# Nanobody mutations against a Rhodobacterales tail assembly chaperone

Target, the chaperone or possibly one domain of it: MTKFILADTPRYWWPVVVNMPDTDNPGQFAERTFKVLFEPRDQDAEAAERACVLAILDVEEQLKEDRMSLAAVIKDWDEIVDTDKTPVPFNAAKVDQMLRQPWARVAVWTAYHESMAGGAHLGN

Starting nanobody: QVQLVESGGGLVQPGRSLRLSCAASGYTIGFLLTAWYRQAPGKQRELVASIFGDSDIYYADSVKGRFTISRDNGKNTVYLQMNSLKPEDTAVYYCNVRFLGYWGQGTQVTVSS

Predicted complex (target, then binder):
Amino acid sequence: MTKFILADTPRYWWPVVVNMPDTDNPGQFAERTFKVLFEPRDQDAEAAERACVLAILDVEEQLKEDRMSLAAVIKDWDEIVDTDKTPVPFNAAKVDQMLRQPWARVAVWTAYHESMAGGAHLGN
Amino acid sequence: QVQLVESGGGLVQPGRSLRLSCAASGYTIGFLLTAWYRQAPGKQRELVASIFGDSDIYYADSVKGRFTISRDNGKNTVYLQMNSLKPEDTAVYYCNVRFLGYWGQGTQVTVSS
């Protein structure tokens, strides 16, 4: 049995499942997957971030804060390709591009919170 | 296409109740941070209540104890139960779901004797 390691900011790979409209089947969704290396915020930082977002009334400012908040916990990714099936490199511009897609942004947020809340973990 | 639709507003007398609904279509809102805001004539929009996950709930002091936020994921809907309504609760109520980038068009609540 492996002992629990007390650490403030662990890093771990986590699957992200995106449910997005299927361009070949109108009205239906298709499932896409990739992986993200998360470094989560602690409890106090999460509460502060939530309070900050709720205070923002402008939609564009809310969306910008949402992208920045998620980008801050993403440290790497894998299994993202472009239209030519070439792997997309991990960098700040590409992370922001991915998070501008509503389905991807929500999927990353969902995966992040599942990873911290002990949701549907593989092998748990 | 993602849509948020608020409903359940109306004209009621003080002390009565209304239940507002924020129904999403085109996307599953799940446990996303969802908030109700309100805007009275000539005032800025203000936060009323929010729900995050199953149990992380906030209420503004002016509504605490009278309003209850909840969600039904089977219906992809967030509710605001408004009890003991007062004239100062008169406003257009808006639903906002974080990460979707949309405000609904709002639902009017008018409380007058």

The site is mostly helical, with hydrophobic target residues such as L54, V106 and W109 alongside the charged R50, D66 and R105. The nanobody meets it with all three CDRs and part of its framework. Numbering is sequential along each chain, not by an antibody scheme.

All structures here are computed, and every effect on binding is a judgment from a model's scoring of the interface, not a measurement. Each design is compared with the parent sequence, the best one so far.

## Design 1: F52M

F52M ranks better than the starting sequence and becomes the parent. In CDR2, methionine lies against target R50, W109 and H113, just as phenylalanine does. Its flexibility may ease the fit, but the unchanged partners do not explain the gain.

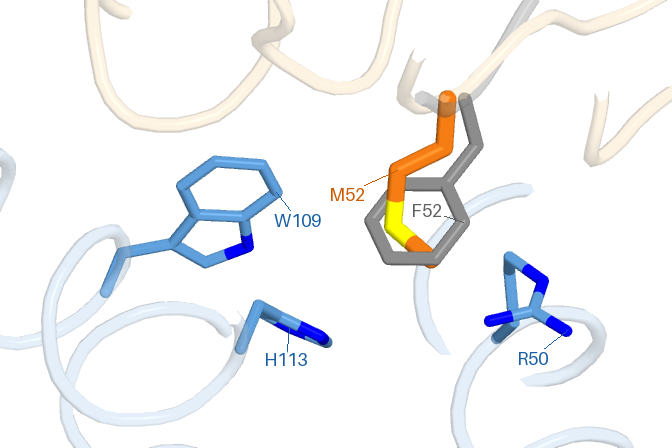
F52M beside target R50, W109 and H113, with the old side chain gray, the new one orange and target residues blue. Throughout, dashed lines are the polar contacts of just the one model drawn; the description keeps to bonds found in a majority of the models.

## Design 2: T28S

T28S scores level with the parent sequence and is not kept. Neither residue makes lasting contact with the target from this CDR1 position, so the lost methyl group probably matters little.

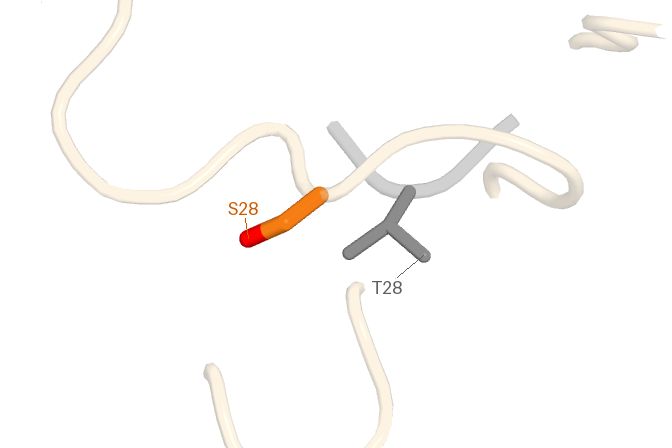
T28S, with no target residue near enough to draw.

## Design 3: Y27L+F99D+L100Q

Y27L+F99D+L100Q comes out far behind in the prediction. In CDR3, F99 rests against target D66, L70, R105 and W109, whereas aspartate retains only R105. L27 in CDR1 only grazes target V106, which tyrosine covers, and Q100 leaves V106 altogether. Stripping hydrophobic cover from this patch is a likely cause, though the mutations cannot be separated.

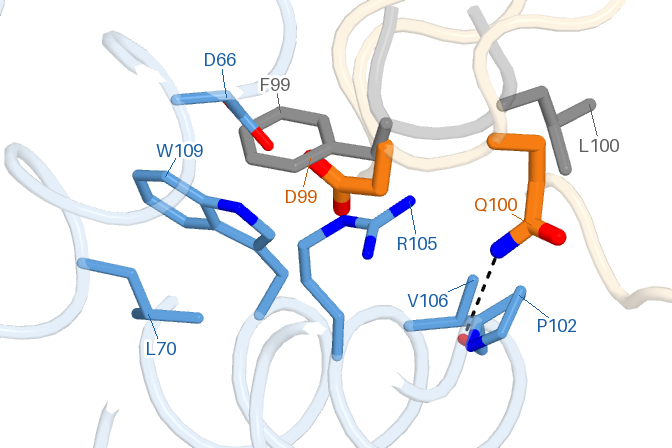
F99D and L100Q among target D66, L70, R105, V106 and W109.

## Design 4: N96L

N96L ranks about even with the parent sequence, which stays. Leucine cannot make this CDR3 asparagine's hydrogen bond to target Q62. Nanobody R98 also loses hydrogen bonds to the target backbone but gains a salt bridge to target E49, which may compensate.

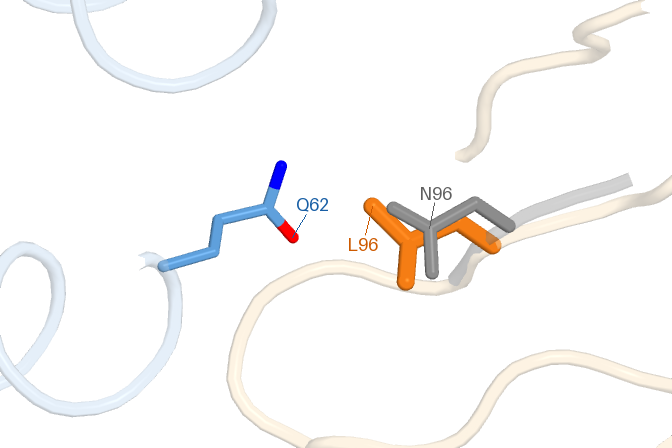
N96L next to target Q62.

## Design 5: G101A

G101A is inferior by the score and is dropped. The CDR3 glycine brushes target V59 and L63, while alanine has no regular partner, and nanobody F99 no longer leans on target R105. The loop may need a backbone shape that glycine adopts more easily.

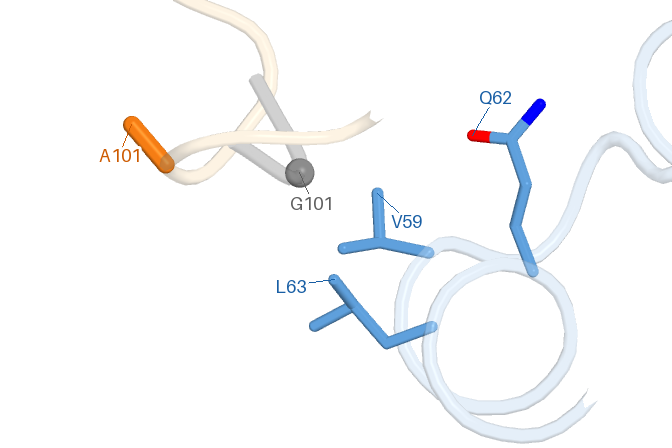
G101A near target V59, Q62 and L63.

## Design 6: G30K+M52F

G30K+M52F scores above the parent sequence and replaces it. The restored F52 touches target R50 and H113, without methionine's contact with W109. Position 30 has no persistent partner before or after, but neighboring F31 gains a backbone hydrogen bond to target W109 and contact with H113, and nanobody Y27 reaches target P102. Only G30K now differs from the start, which suggests that it helps indirectly by reshaping CDR1.

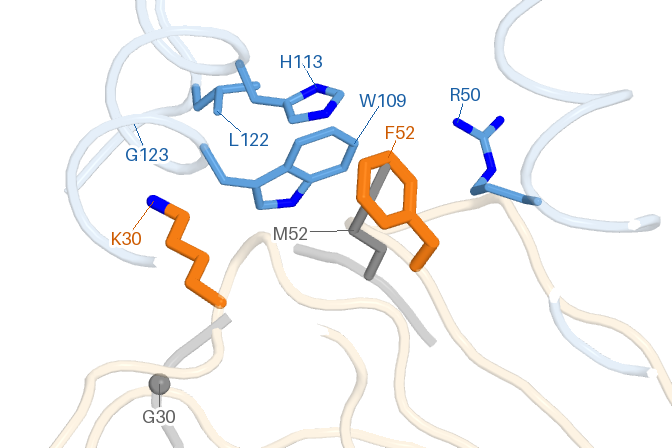
M52F and G30K with target R50, W109, H113, L122 and G123.

## Design 7: F31Y+F99L

F31Y+F99L leaves the ranking essentially unchanged and is not adopted. Y31 keeps the backbone bond to target W109 and trades H113 for H121. L99 keeps the backbone bonds to target D66 and R105 and trades L70 for V106. Both replacements plausibly preserve enough of the original packing.

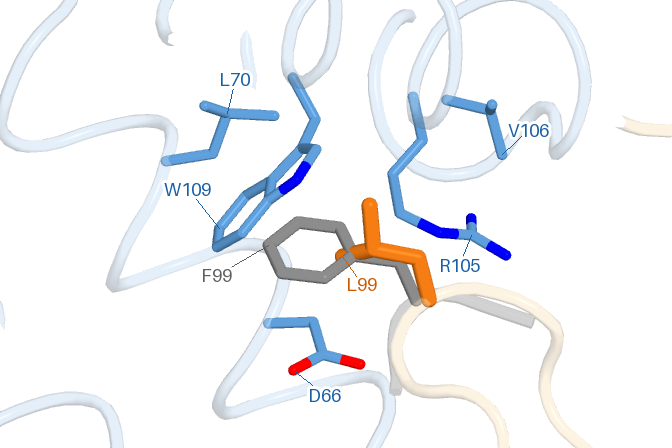
F99L among target D66, L70, R105, V106 and W109.

## Design 8: L32V+L33M

With L32V+L33M, the design ranks far lower. In CDR1, L32 sits against target V106 and W109, and L33 against R50 and L54. Neither replacement holds on to the target, and nanobody Y27 loses target P102 and W103. Valine may be too short and methionine the wrong shape, but their separate effects are unknown.

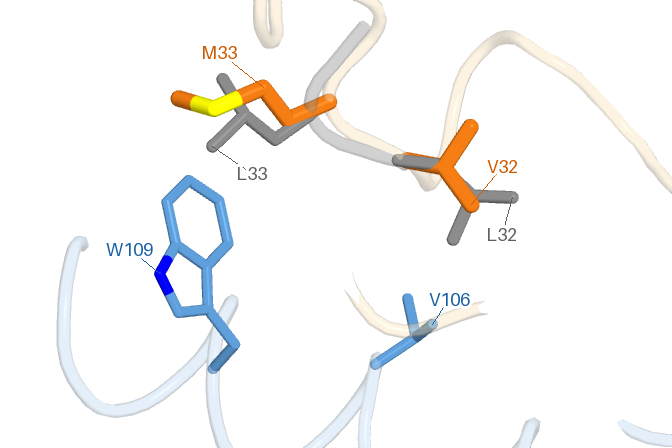
L32V and L33M near target V106 and W109, with the old nanobody overlaid on the new pose.

## Design 9: T28S+F31W+Y58N

T28S+F31W+Y58N comes out ahead in the prediction and is carried forward. W31 keeps the backbone bond to target W109 and the contacts with H113 and E114, while exchanging T110 for A117. Positions 28 and 58, the latter in CDR2, stay clear of the target throughout. The larger ring reaching along the helix could explain the gain, despite losses at nanobody Y27 and L32, but F31W is never tested alone.

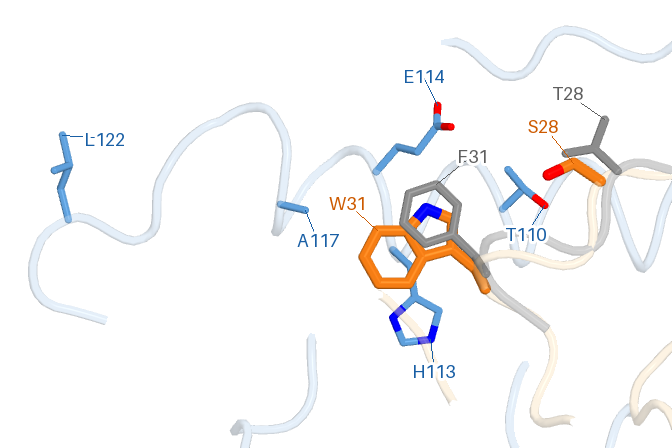
F31W and T28S, shown with target T110, H113, E114 and A117.

## Design 10: W31Y+F99G

W31Y+F99G scores below the parent sequence. Y31 touches target T110 in place of A117 and lacks the backbone bond to W109. G99 loses all of phenylalanine's packing, keeping only a backbone bond to target R105. The nanobody also settles in a different position, and either smaller residue could contribute.

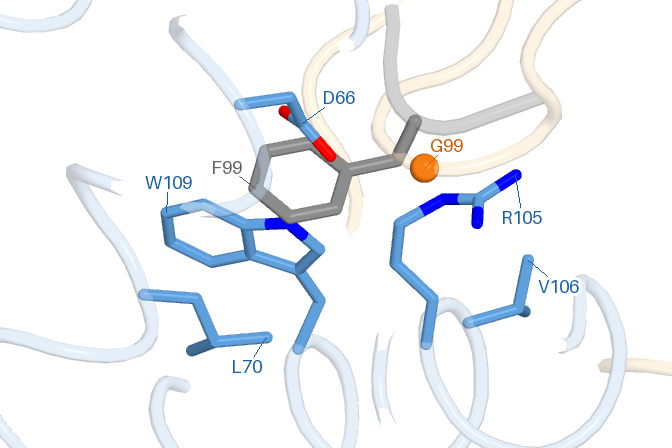
F99G with target D66, L70, R105, V106 and W109.

## Design 11: R98K

R98K ranks far worse. In CDR3, arginine forms a salt bridge with target D66 and hydrogen bonds to the backbone of V53 and Q62. Lysine lies along target V53, L54 and Q62 but makes none of those bonds. Positive charge alone is evidently insufficient, probably because arginine's broad guanidinium group can serve several acceptors at once.

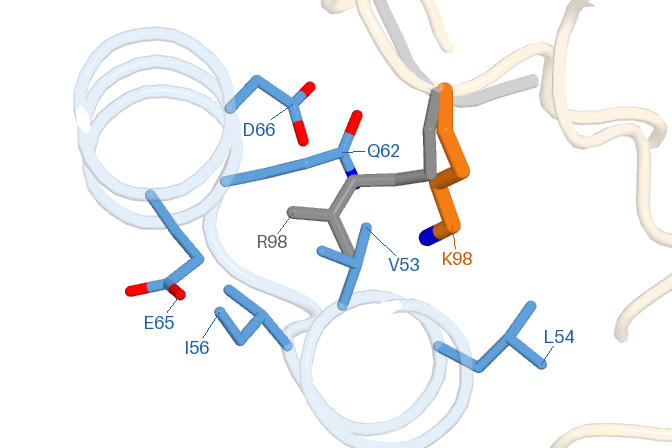
R98K amid target V53, L54, Q62 and D66.

## Design 12: F52Y

F52Y is inferior to the parent sequence by the score. Tyrosine keeps target R50 and H113, adds W109 and forms a hydrogen bond to H113. However, nanobody W31 loses target E114 and A117, so accommodating the hydroxyl may cost more next door than the bond returns.

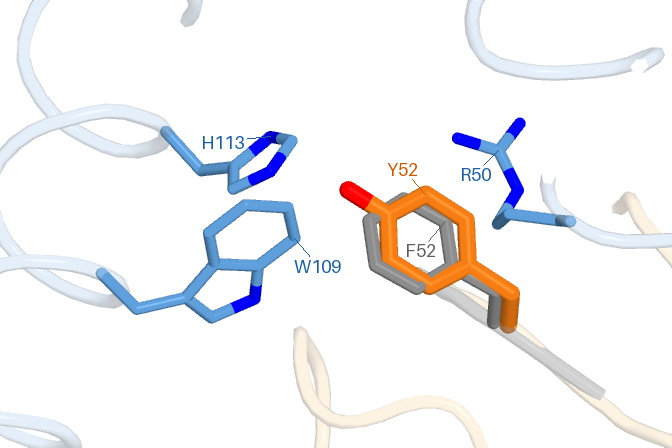
F52Y beside target R50, W109 and H113.

## Design 13: Y27L+F99D

Y27L+F99D falls far below the parent sequence in score. L27 loses tyrosine's contact with target W103 and hardly reaches V106. D99 gains a hydrogen bond to target W109 but leaves L70 and places a negative charge near D66, where repulsion is likely. The pair fares poorly even with L100 intact, though neither mutation is isolated.

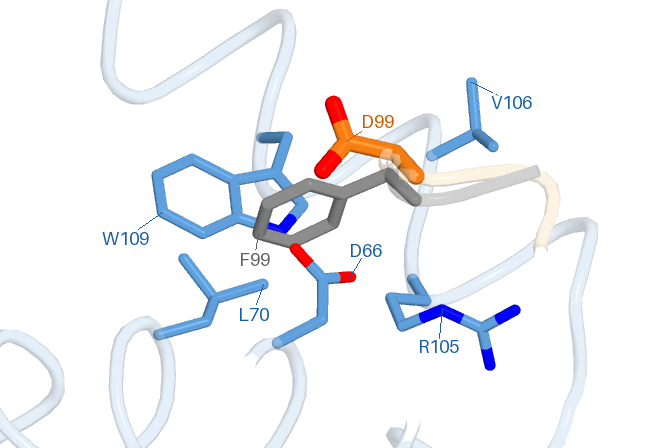
F99D near target D66, L70, R105 and W109.

## Design 14: W31Y+S55D+F99L

W31Y+S55D+F99L ranks lower than the parent sequence. Y31 swaps target A117 for T110, L99 loses L70, and position 55 in CDR2 engages nothing as either residue. Since Y31 with L99 only ties the earlier F31 parent, giving up tryptophan may account for the decline, although S55D cannot be excluded.

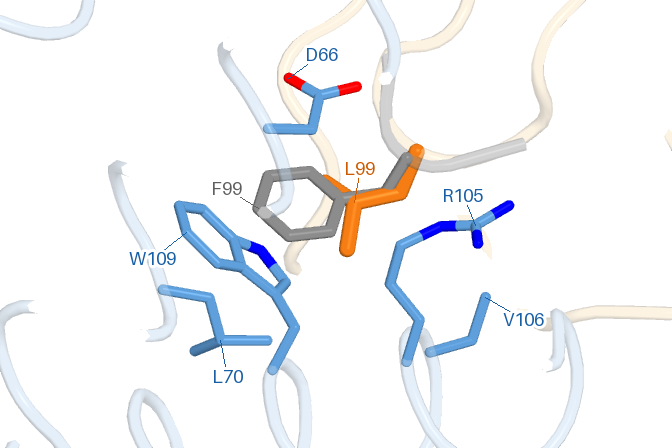
F99L surrounded by target D66, L70, R105, V106 and W109.

## Design 15: L32I+L33F

The prediction puts L32I+L33F far behind. I32 only skims target V106, which leucine meets fully, while F33 retains R50 and L54. In CDR3, R98 loses its bonds to the target backbone and F99 loses target L70. Altered branching or added bulk in CDR1 may be unsettling that neighboring loop.

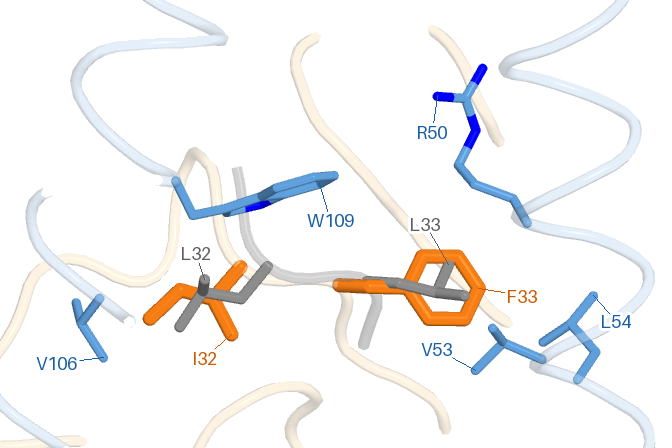
L32I and L33F facing target R50, V53, L54, V106 and W109.

## Design 16: F52L+D56S+G101R

F52L+D56S+G101R ranks worse, so the parent sequence stands. L52 keeps target R50 and H113, but in CDR2 the D56 salt bridge to R50 becomes a hydrogen bond from serine. R101 loses glycine's light contact with target V59 and L63. The nanobody moves, and W31 loses its backbone bond to target W109. Both the lost charge pair and the lost glycine are plausible causes.

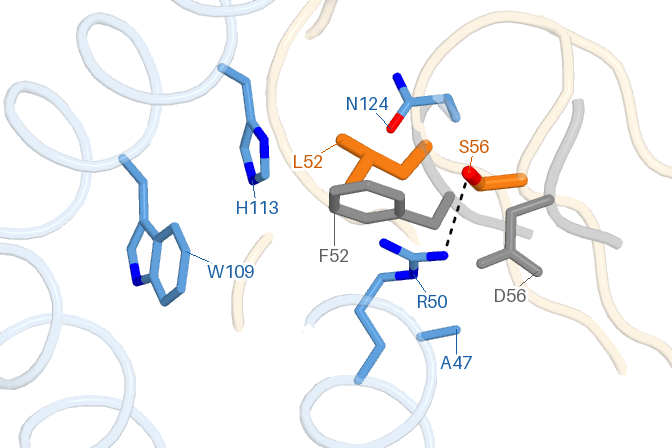
F52L and D56S with target A47, R50, W109 and H113.

## The final sequence

The best overall is design 9, carrying T28S+G30K+F31W+Y58N. It ranks far higher than the start, and its interface is predicted with confidence.

Final nanobody: QVQLVESGGGLVQPGRSLRLSCAASGYSIKWLLTAWYRQAPGKQRELVASIFGDSDINYADSVKGRFTISRDNGKNTVYLQMNSLKPEDTAVYYCNVRFLGYWGQGTQVTVSS

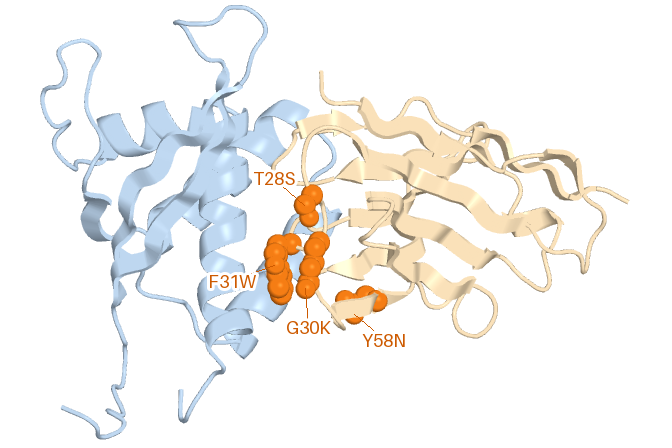
The final complex, with the target pale blue, the nanobody pale orange and side chains that differ from the start as orange spheres.

## What this target wants

The predictions favor arginine at nanobody position 98, linking target D66 to the backbone of V53 and Q62; this is the clearest result from a single mutation. Position 99 suits a large hydrophobic residue against target L70, R105 and W109, with phenylalanine retained and leucine tolerated in one pairing.

In CDR1, the favored arrangement has Y27 and L32 over target V106, L33 against R50 and L54, and an aromatic residue at 31 along the helix bearing H113. The top design uses W31, with K30 apparently helping indirectly. In CDR2, phenylalanine or methionine suits position 52, and D56 pairs with target R50. Framework Y37, L47 and W103 contact target L54 or L57 but remain untested.

The predictions argue against lysine at 98, tyrosine at 52 and replacing G101. Designs that put aspartate or glycine at 99, or replace both leucines at 32 and 33, also rank lower, although that evidence comes only from combined mutations.